Biochemist: The target is a cold shock domain-containing protein from Sphingomonas: MLFGKIQKFDEVSGKGIIKPENGNAELHFEKSAVNWGDATTPKTDRRLSYEVGKNDAGADCAVKLQPA

The starting antibody Fv, numbered sequentially along each chain, is: VH: QVQLKESGPGLVAPSQSLSITCTVSGFSLTQFDVNWIRQPPGKGLEWLGMIDAGGSTYYNSALKSRLSITKDNSKSQVFLKMNSLQTDDTARYYCARGFGFISPRSLIDYWGQGTLVTVSA VL: DIQMTQTTSSLSASLGDRVTISCRASHDVGKFLNWYQQKPDGTLKLLIYYAKKLDSGVPSRFSGSGSGTDYSLTISNLEQEDVATYFCQQNNNLPYTFGGGTKLEIK

Structure prediction before any mutation:
């Protein structure tokens, strides 16, 4: 199980960046991949668990982001 | 850790070309933008252009005829070329990561240390 | 081009003070307004993006406000490490443009 924190989120595109705790490269994520409550905008200070998946362009991205 | 480092010539004669290499780590050039910004000594910041994750380039129209930005994704390098230098092109040149959600919009978040380029006869 | 104006070029304050730095855009920038800190050694750091979102690792004594054409950066409880030049920057329209900077000194 991978963990990280959201660094930035762009409300217009619905895309953000997560910084992995393990020192690996930062990854994009999409708002639709975030699974927590009724929060409509991801928070930057919250620790999350995530998995590595592929976006529509075939690039690595974070998926299944949820509170840790 | 996200890092960017500029490597440039230091001193360039007028009318010559400038070439600067930005070497990046901690992120992929296929997923992030790189912007170029300069700062003349004692003055403000001027955006020069960027290359996005997909390889599209955007230039400040005031400088477009003299600029070329390219990259090599596999080497994690971005290249700035500027032709026909004059003394007022003396500046510290920065490369900076952009988080580009909707091209061409890019949020500049991490900066290199900058490299001083002096244009002098 | 969108012109970004910081009318205060230099500002002197005491430790523990609260200061506000203003920035005006010539056109509505839709909250695509960012704040950067340049330390005396020339290093640049993002502080605030999208007008008021604090970048990760930035102390909470920094805050941003505004909309449309008028924006502000506020630094509360001023510390010695806050000696720097502060730039606003819009990324709504190309070319991206910066304000002229506000140099903060501690007296």

Structural biologist: All structures and binding effects here are computed, and would need experiments to confirm them.

Biochemist: What does heavy-chain Phe99Ile do? This CDR-H3 ring lies against target Lys8, Gly16, Ile17 and His28.

Structural biologist: Predicted binding is improved, and this becomes the parent. Ile99 keeps Lys8 and Ile17, while heavy-chain Phe101 gains Gly16 and Ile17. The smaller side chain probably makes room for that neighboring ring.

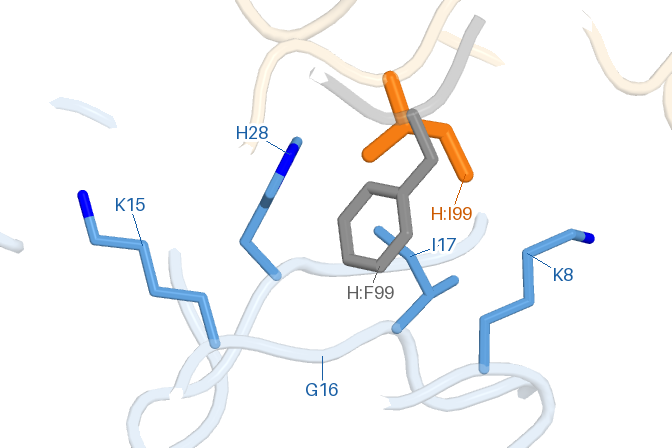
Heavy-chain Phe99Ile near target Lys8, Ile17 and His28, with the old side chain gray, the new orange and the target blue. Each close-up shows one of several predicted models, with close polar atoms joined by dashes; the text goes by what most predictions agree on, which may be fewer bonds.

Biochemist: And heavy-chain Arg97Tyr with light-chain Ser56Thr? Arg97 forms a salt bridge with target Glu26 but sits near the like-charged Lys8; Ser56 hydrogen-bonds to target Gln7.

Structural biologist: Predicted binding is essentially unchanged, so the parent stays. Tyr97 hydrogen-bonds to Glu26, and Thr56 to the Gln7 backbone, perhaps an even exchange of polar contacts.

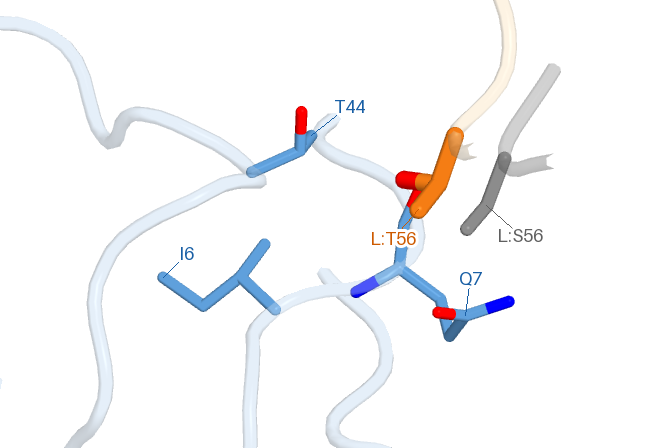
Light-chain Ser56Thr beside target Ile6, Gln7 and Thr44.

Biochemist: What about heavy-chain Gln31Gly, in CDR-H1? The glutamine hydrogen-bonds to the backbone of target Asp60.

Structural biologist: It is predicted to bind about as well, and isn't kept. Gly31 bonds to target His28 through its backbone, so the side chain seems dispensable.

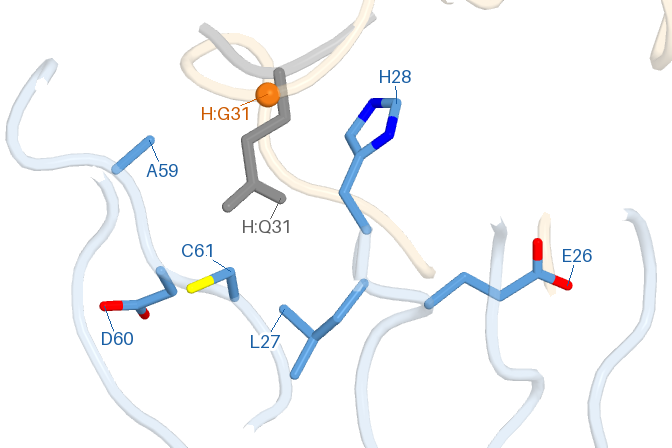
Heavy-chain Gln31Gly near target His28, Ala59 and Asp60.

Biochemist: Heavy-chain Gly26Tyr with light-chain Tyr49Asn? Gly26 grazes target Ala25 and Glu26; Tyr49 rests against target Lys8 and bonds to the Phe9 backbone.

Structural biologist: Predicted binding hardly changes, and the parent stands. Tyr26 reaches target Gly23 and pairs backbones with Glu26, while Asn49 makes no lasting contact. Gain and loss may cancel.

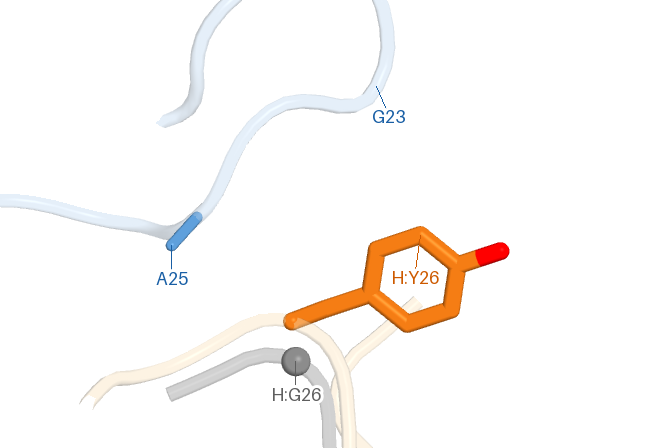
Heavy-chain Gly26Tyr beside target Gly23 and Ala25.

Biochemist: How about heavy-chain Gly26Ala/Phe101Glu with light-chain Asp55Asn? Gly26 is peripheral, Phe101 contacts target Asp10, Lys15, Gly16 and Ile17, and Asp55 pairs with target Lys8.

Structural biologist: This mutant is far less likely to bind, by the model, and has no reliable pose. Swapping a ring for a charge near Asp10 could hurt, as could neutralizing a partner of Lys8.

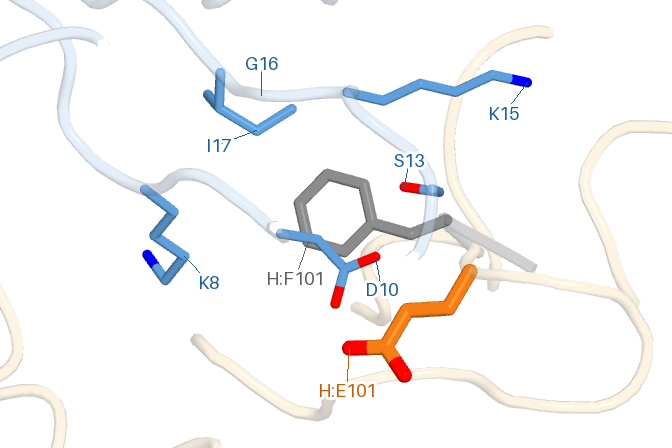
Heavy-chain Phe101Glu, laid onto the parent's pose, near target Asp10, Lys15 and Ile17.

Biochemist: And heavy-chain Gln31Lys with light-chain Lys53Glu/Ser56Arg? Gln31 bonds to target Asp60, Ser56 to Gln7, and Lys53 forms a salt bridge with Glu11.

Structural biologist: Predicted binding is sharply reduced, with no trustworthy placement. Glu53 would face an acidic target residue, a plausible cause, though the other replacements may contribute.

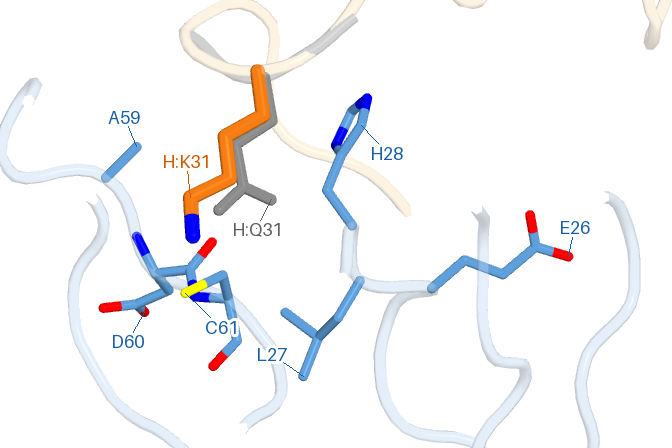
Heavy-chain Gln31Lys, laid onto the parent's pose, near target His28 and Asp60.

Biochemist: What of heavy-chain Gly26Tyr/Ile102Tyr with light-chain Ser56Pro? Gly26 skims target Ala25 and Glu26, Ile102 meets Val12 and Ser13, and Ser56 bonds to Gln7.

Structural biologist: They are predicted to strengthen binding, and all enter the parent. Tyr102 covers the same loop residues, Pro56 leans on Gln7 without the hydrogen bond, and Tyr26 only brushes Ala25. Heavy-chain Phe101 gains target Lys8. Closer packing may explain it, but no single replacement can be credited.

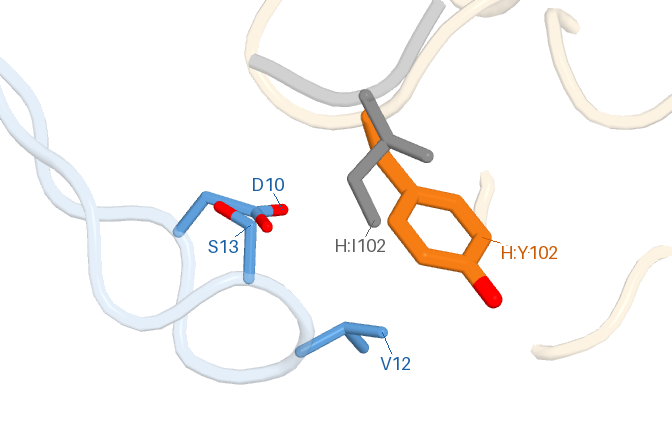
Heavy-chain Ile102Tyr beside target Asp10, Val12 and Ser13.

Biochemist: Heavy-chain Asp109Leu? This CDR-H3 aspartate forms a salt bridge with target Lys8.

Structural biologist: That is predicted to weaken binding. Leu109 still touches Lys8 but cannot balance its charge, which probably matters more here than nonpolar contact.

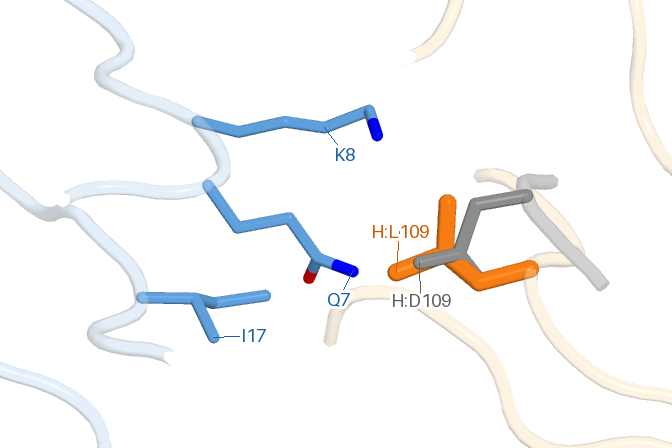
Heavy-chain Asp109Leu near target Gln7, Lys8 and Ile17.

Biochemist: What happens with heavy-chain Phe101Tyr? The ring sits among target Lys8, Asp10, Lys15, Gly16 and Ile17.

Structural biologist: It is predicted to bind far worse, and no dependable pose emerges. The only addition is a hydroxyl, so the site may lack room for it or a partner to bond with.

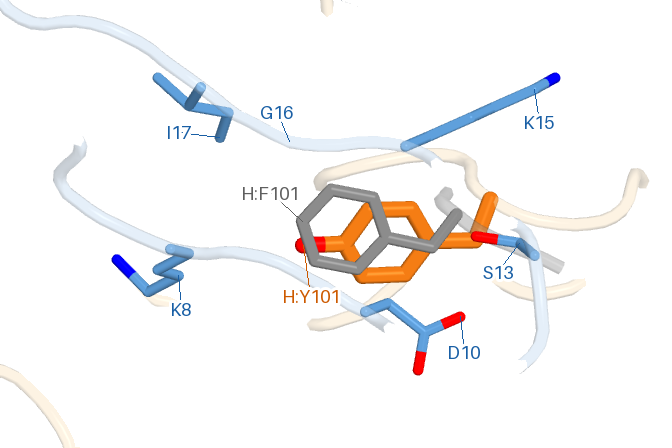
Heavy-chain Phe101Tyr among target Lys8, Asp10, Lys15, Gly16 and Ile17.

Biochemist: And heavy-chain Thr30Phe/Gln31Gly? Thr30 has no regular target contact; Gln31 hydrogen-bonds with target His28 and Asp60.

Structural biologist: The pair is predicted to stabilize the complex and is carried forward. Phe30 just reaches target Ala59, and Gly31 keeps the backbone bond to His28. Heavy-chain Phe32 gains target Glu26, and heavy-chain Tyr110 bonds to target Gln7. Gly31 alone was neutral in an earlier parent, so the combination may reseat the loop; Phe30's faint contact explains little.

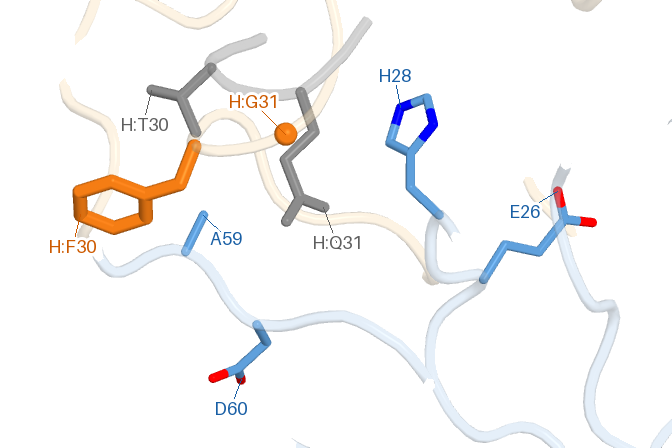
Heavy-chain Thr30Phe/Gln31Gly near target Glu26, His28, Ala59 and Asp60.

Biochemist: How does heavy-chain Tyr26His/Phe32Trp/Leu107Phe fare? Tyr26 now meets target Gly23 and the Glu26 backbone, Phe32 contacts Ile17, Glu26 and His28, and Leu107 has no stable partner.

Structural biologist: Predicted binding is greatly reduced. His26 loses those contacts and only skims target Ala25, Trp32 keeps the same neighbors, and Phe107 finds none. Heavy-chain Phe101 loses target Lys8. Added bulk may shift the fit, but the contacts don't identify a culprit.

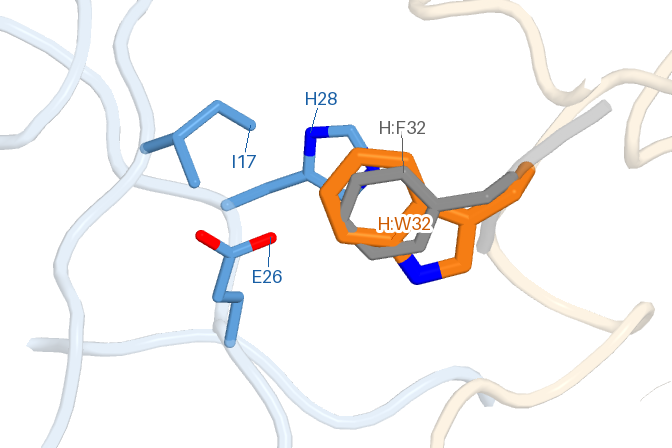
Heavy-chain Phe32Trp against target Ile17, Glu26 and His28.

Biochemist: Heavy-chain Phe32Lys/Arg97Tyr/Gly100Arg? Phe32 covers target Ile17, Glu26 and His28, Arg97 pairs with Glu26, and Gly100 lightly touches Lys15.

Structural biologist: The model makes binding far less likely and cannot settle on a pose. Tyr97 was tolerated earlier, so suspicion falls on losing the ring over Ile17 or adding positive charge near Lys15.

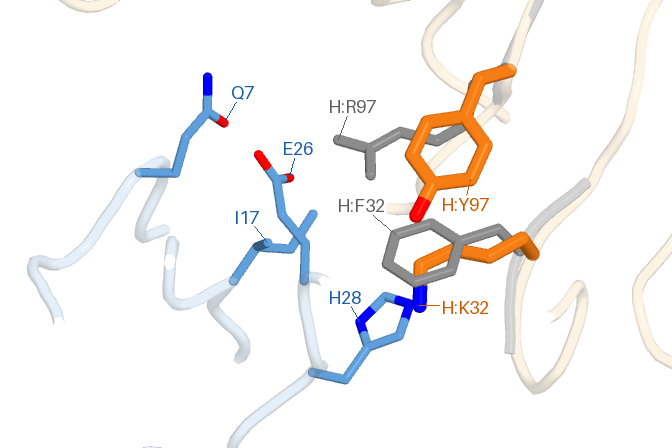
Heavy-chain Phe32Lys/Arg97Tyr, laid onto the parent's pose, near target Ile17, Glu26 and His28.

Biochemist: What about heavy-chain Phe101Leu? In this parent the ring touches target Lys8, Asp10, Lys15, Gly16, Ile17 and His28.

Structural biologist: It is predicted to destabilize the complex severely. Leu101 keeps Lys15, Gly16 and Ile17 and gains a backbone bond to target Ser13, but loses the rest. Heavy-chain Tyr102 also loses its hold on the target loop. With tyrosine faring badly too, the site seems to need phenylalanine's particular shape.

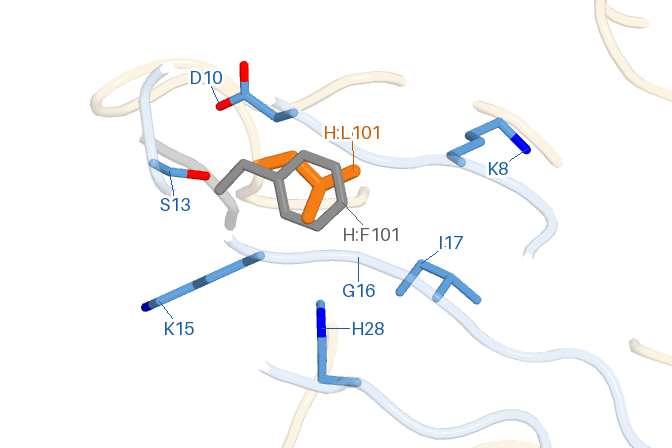
Heavy-chain Phe101Leu near target Lys8, Ser13, Lys15, Ile17 and His28.

Biochemist: And heavy-chain Arg97Glu/Tyr102Glu? Arg97 pairs with target Glu26; Tyr102 hydrogen-bonds to Asp10 and lies along Val12 and Ser13.

Structural biologist: This mutant is predicted to bind worse. Glu97 faces the like-charged Glu26, and Glu102 scarcely reaches the loop. Repulsion and lost packing probably both contribute.

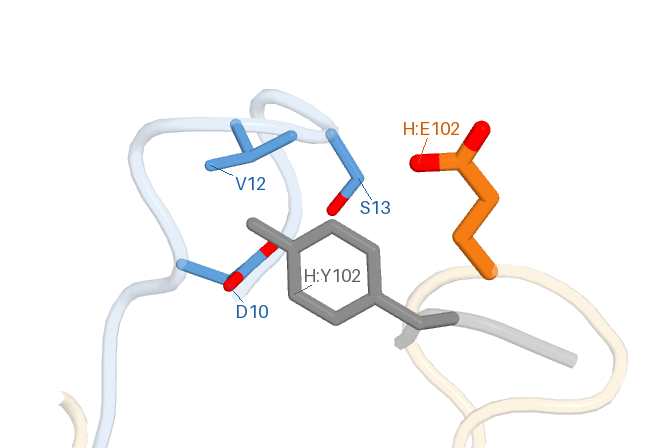
Heavy-chain Tyr102Glu beside target Asp10, Val12 and Ser13.

Biochemist: Heavy-chain Tyr26Gln/Gly100His/Phe101Tyr? Tyr26 contacts target Gly23 and Glu26, Gly100 grazes Lys15, and Phe101 spans Lys8 to His28.

Structural biologist: Predicted binding falls steeply, leaving no credible pose. Tyr101 did the same alone and may be sufficient, so the other replacements can't be judged.

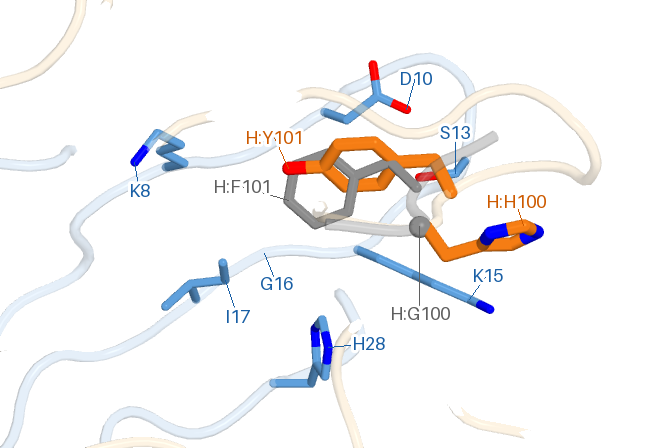
Heavy-chain Gly100His/Phe101Tyr near target Lys8, Asp10, Lys15 and Ile17.

Biochemist: Which design comes out best?

Structural biologist: The one carrying heavy-chain Gly26Tyr/Thr30Phe/Gln31Gly/Phe99Ile/Ile102Tyr and light-chain Ser56Pro. It is predicted to bind far better than the start, with moderate confidence in its interface: VH: QVQLKESGPGLVAPSQSLSITCTVSYFSLFGFDVNWIRQPPGKGLEWLGMIDAGGSTYYNSALKSRLSITKDNSKSQVFLKMNSLQTDDTARYYCARGIGFYSPRSLIDYWGQGTLVTVSA VL: DIQMTQTTSSLSASLGDRVTISCRASHDVGKFLNWYQQKPDGTLKLLIYYAKKLDPGVPSRFSGSGSGTDYSLTISNLEQEDVATYFCQQNNNLPYTFGGGTKLEIK

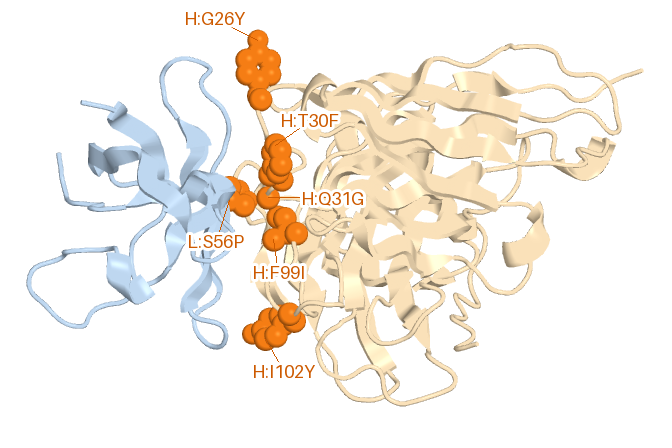
The final complex, with the target pale blue, the binder pale orange and changed side chains as orange spheres.

Biochemist: So what does this target want from a binder?

Structural biologist: The predictions favor nonpolar cover for the target's strands around Ile17: phenylalanine at heavy-chain 101, the smaller isoleucine at 99, and probably phenylalanine at 32. Heavy-chain Tyr102 suits the target's Asp10 to Ser13 loop, while heavy-chain Tyr26, Phe30 and Gly31 and light-chain Pro56 are supported only in combinations.

They also favor matched charges. Target Lys8 takes heavy-chain Asp109 and light-chain Asp55, target Asp10 takes light-chain Lys31 and Lys53, and target Glu26 takes arginine or a hydrogen-bonding tyrosine at heavy-chain 97. They argue against replacing heavy-chain Phe101, even conservatively, or removing the charge at heavy-chain 109. On the less direct evidence of combined replacements, they also disfavor acids facing target Asp10, Glu11 or Glu26.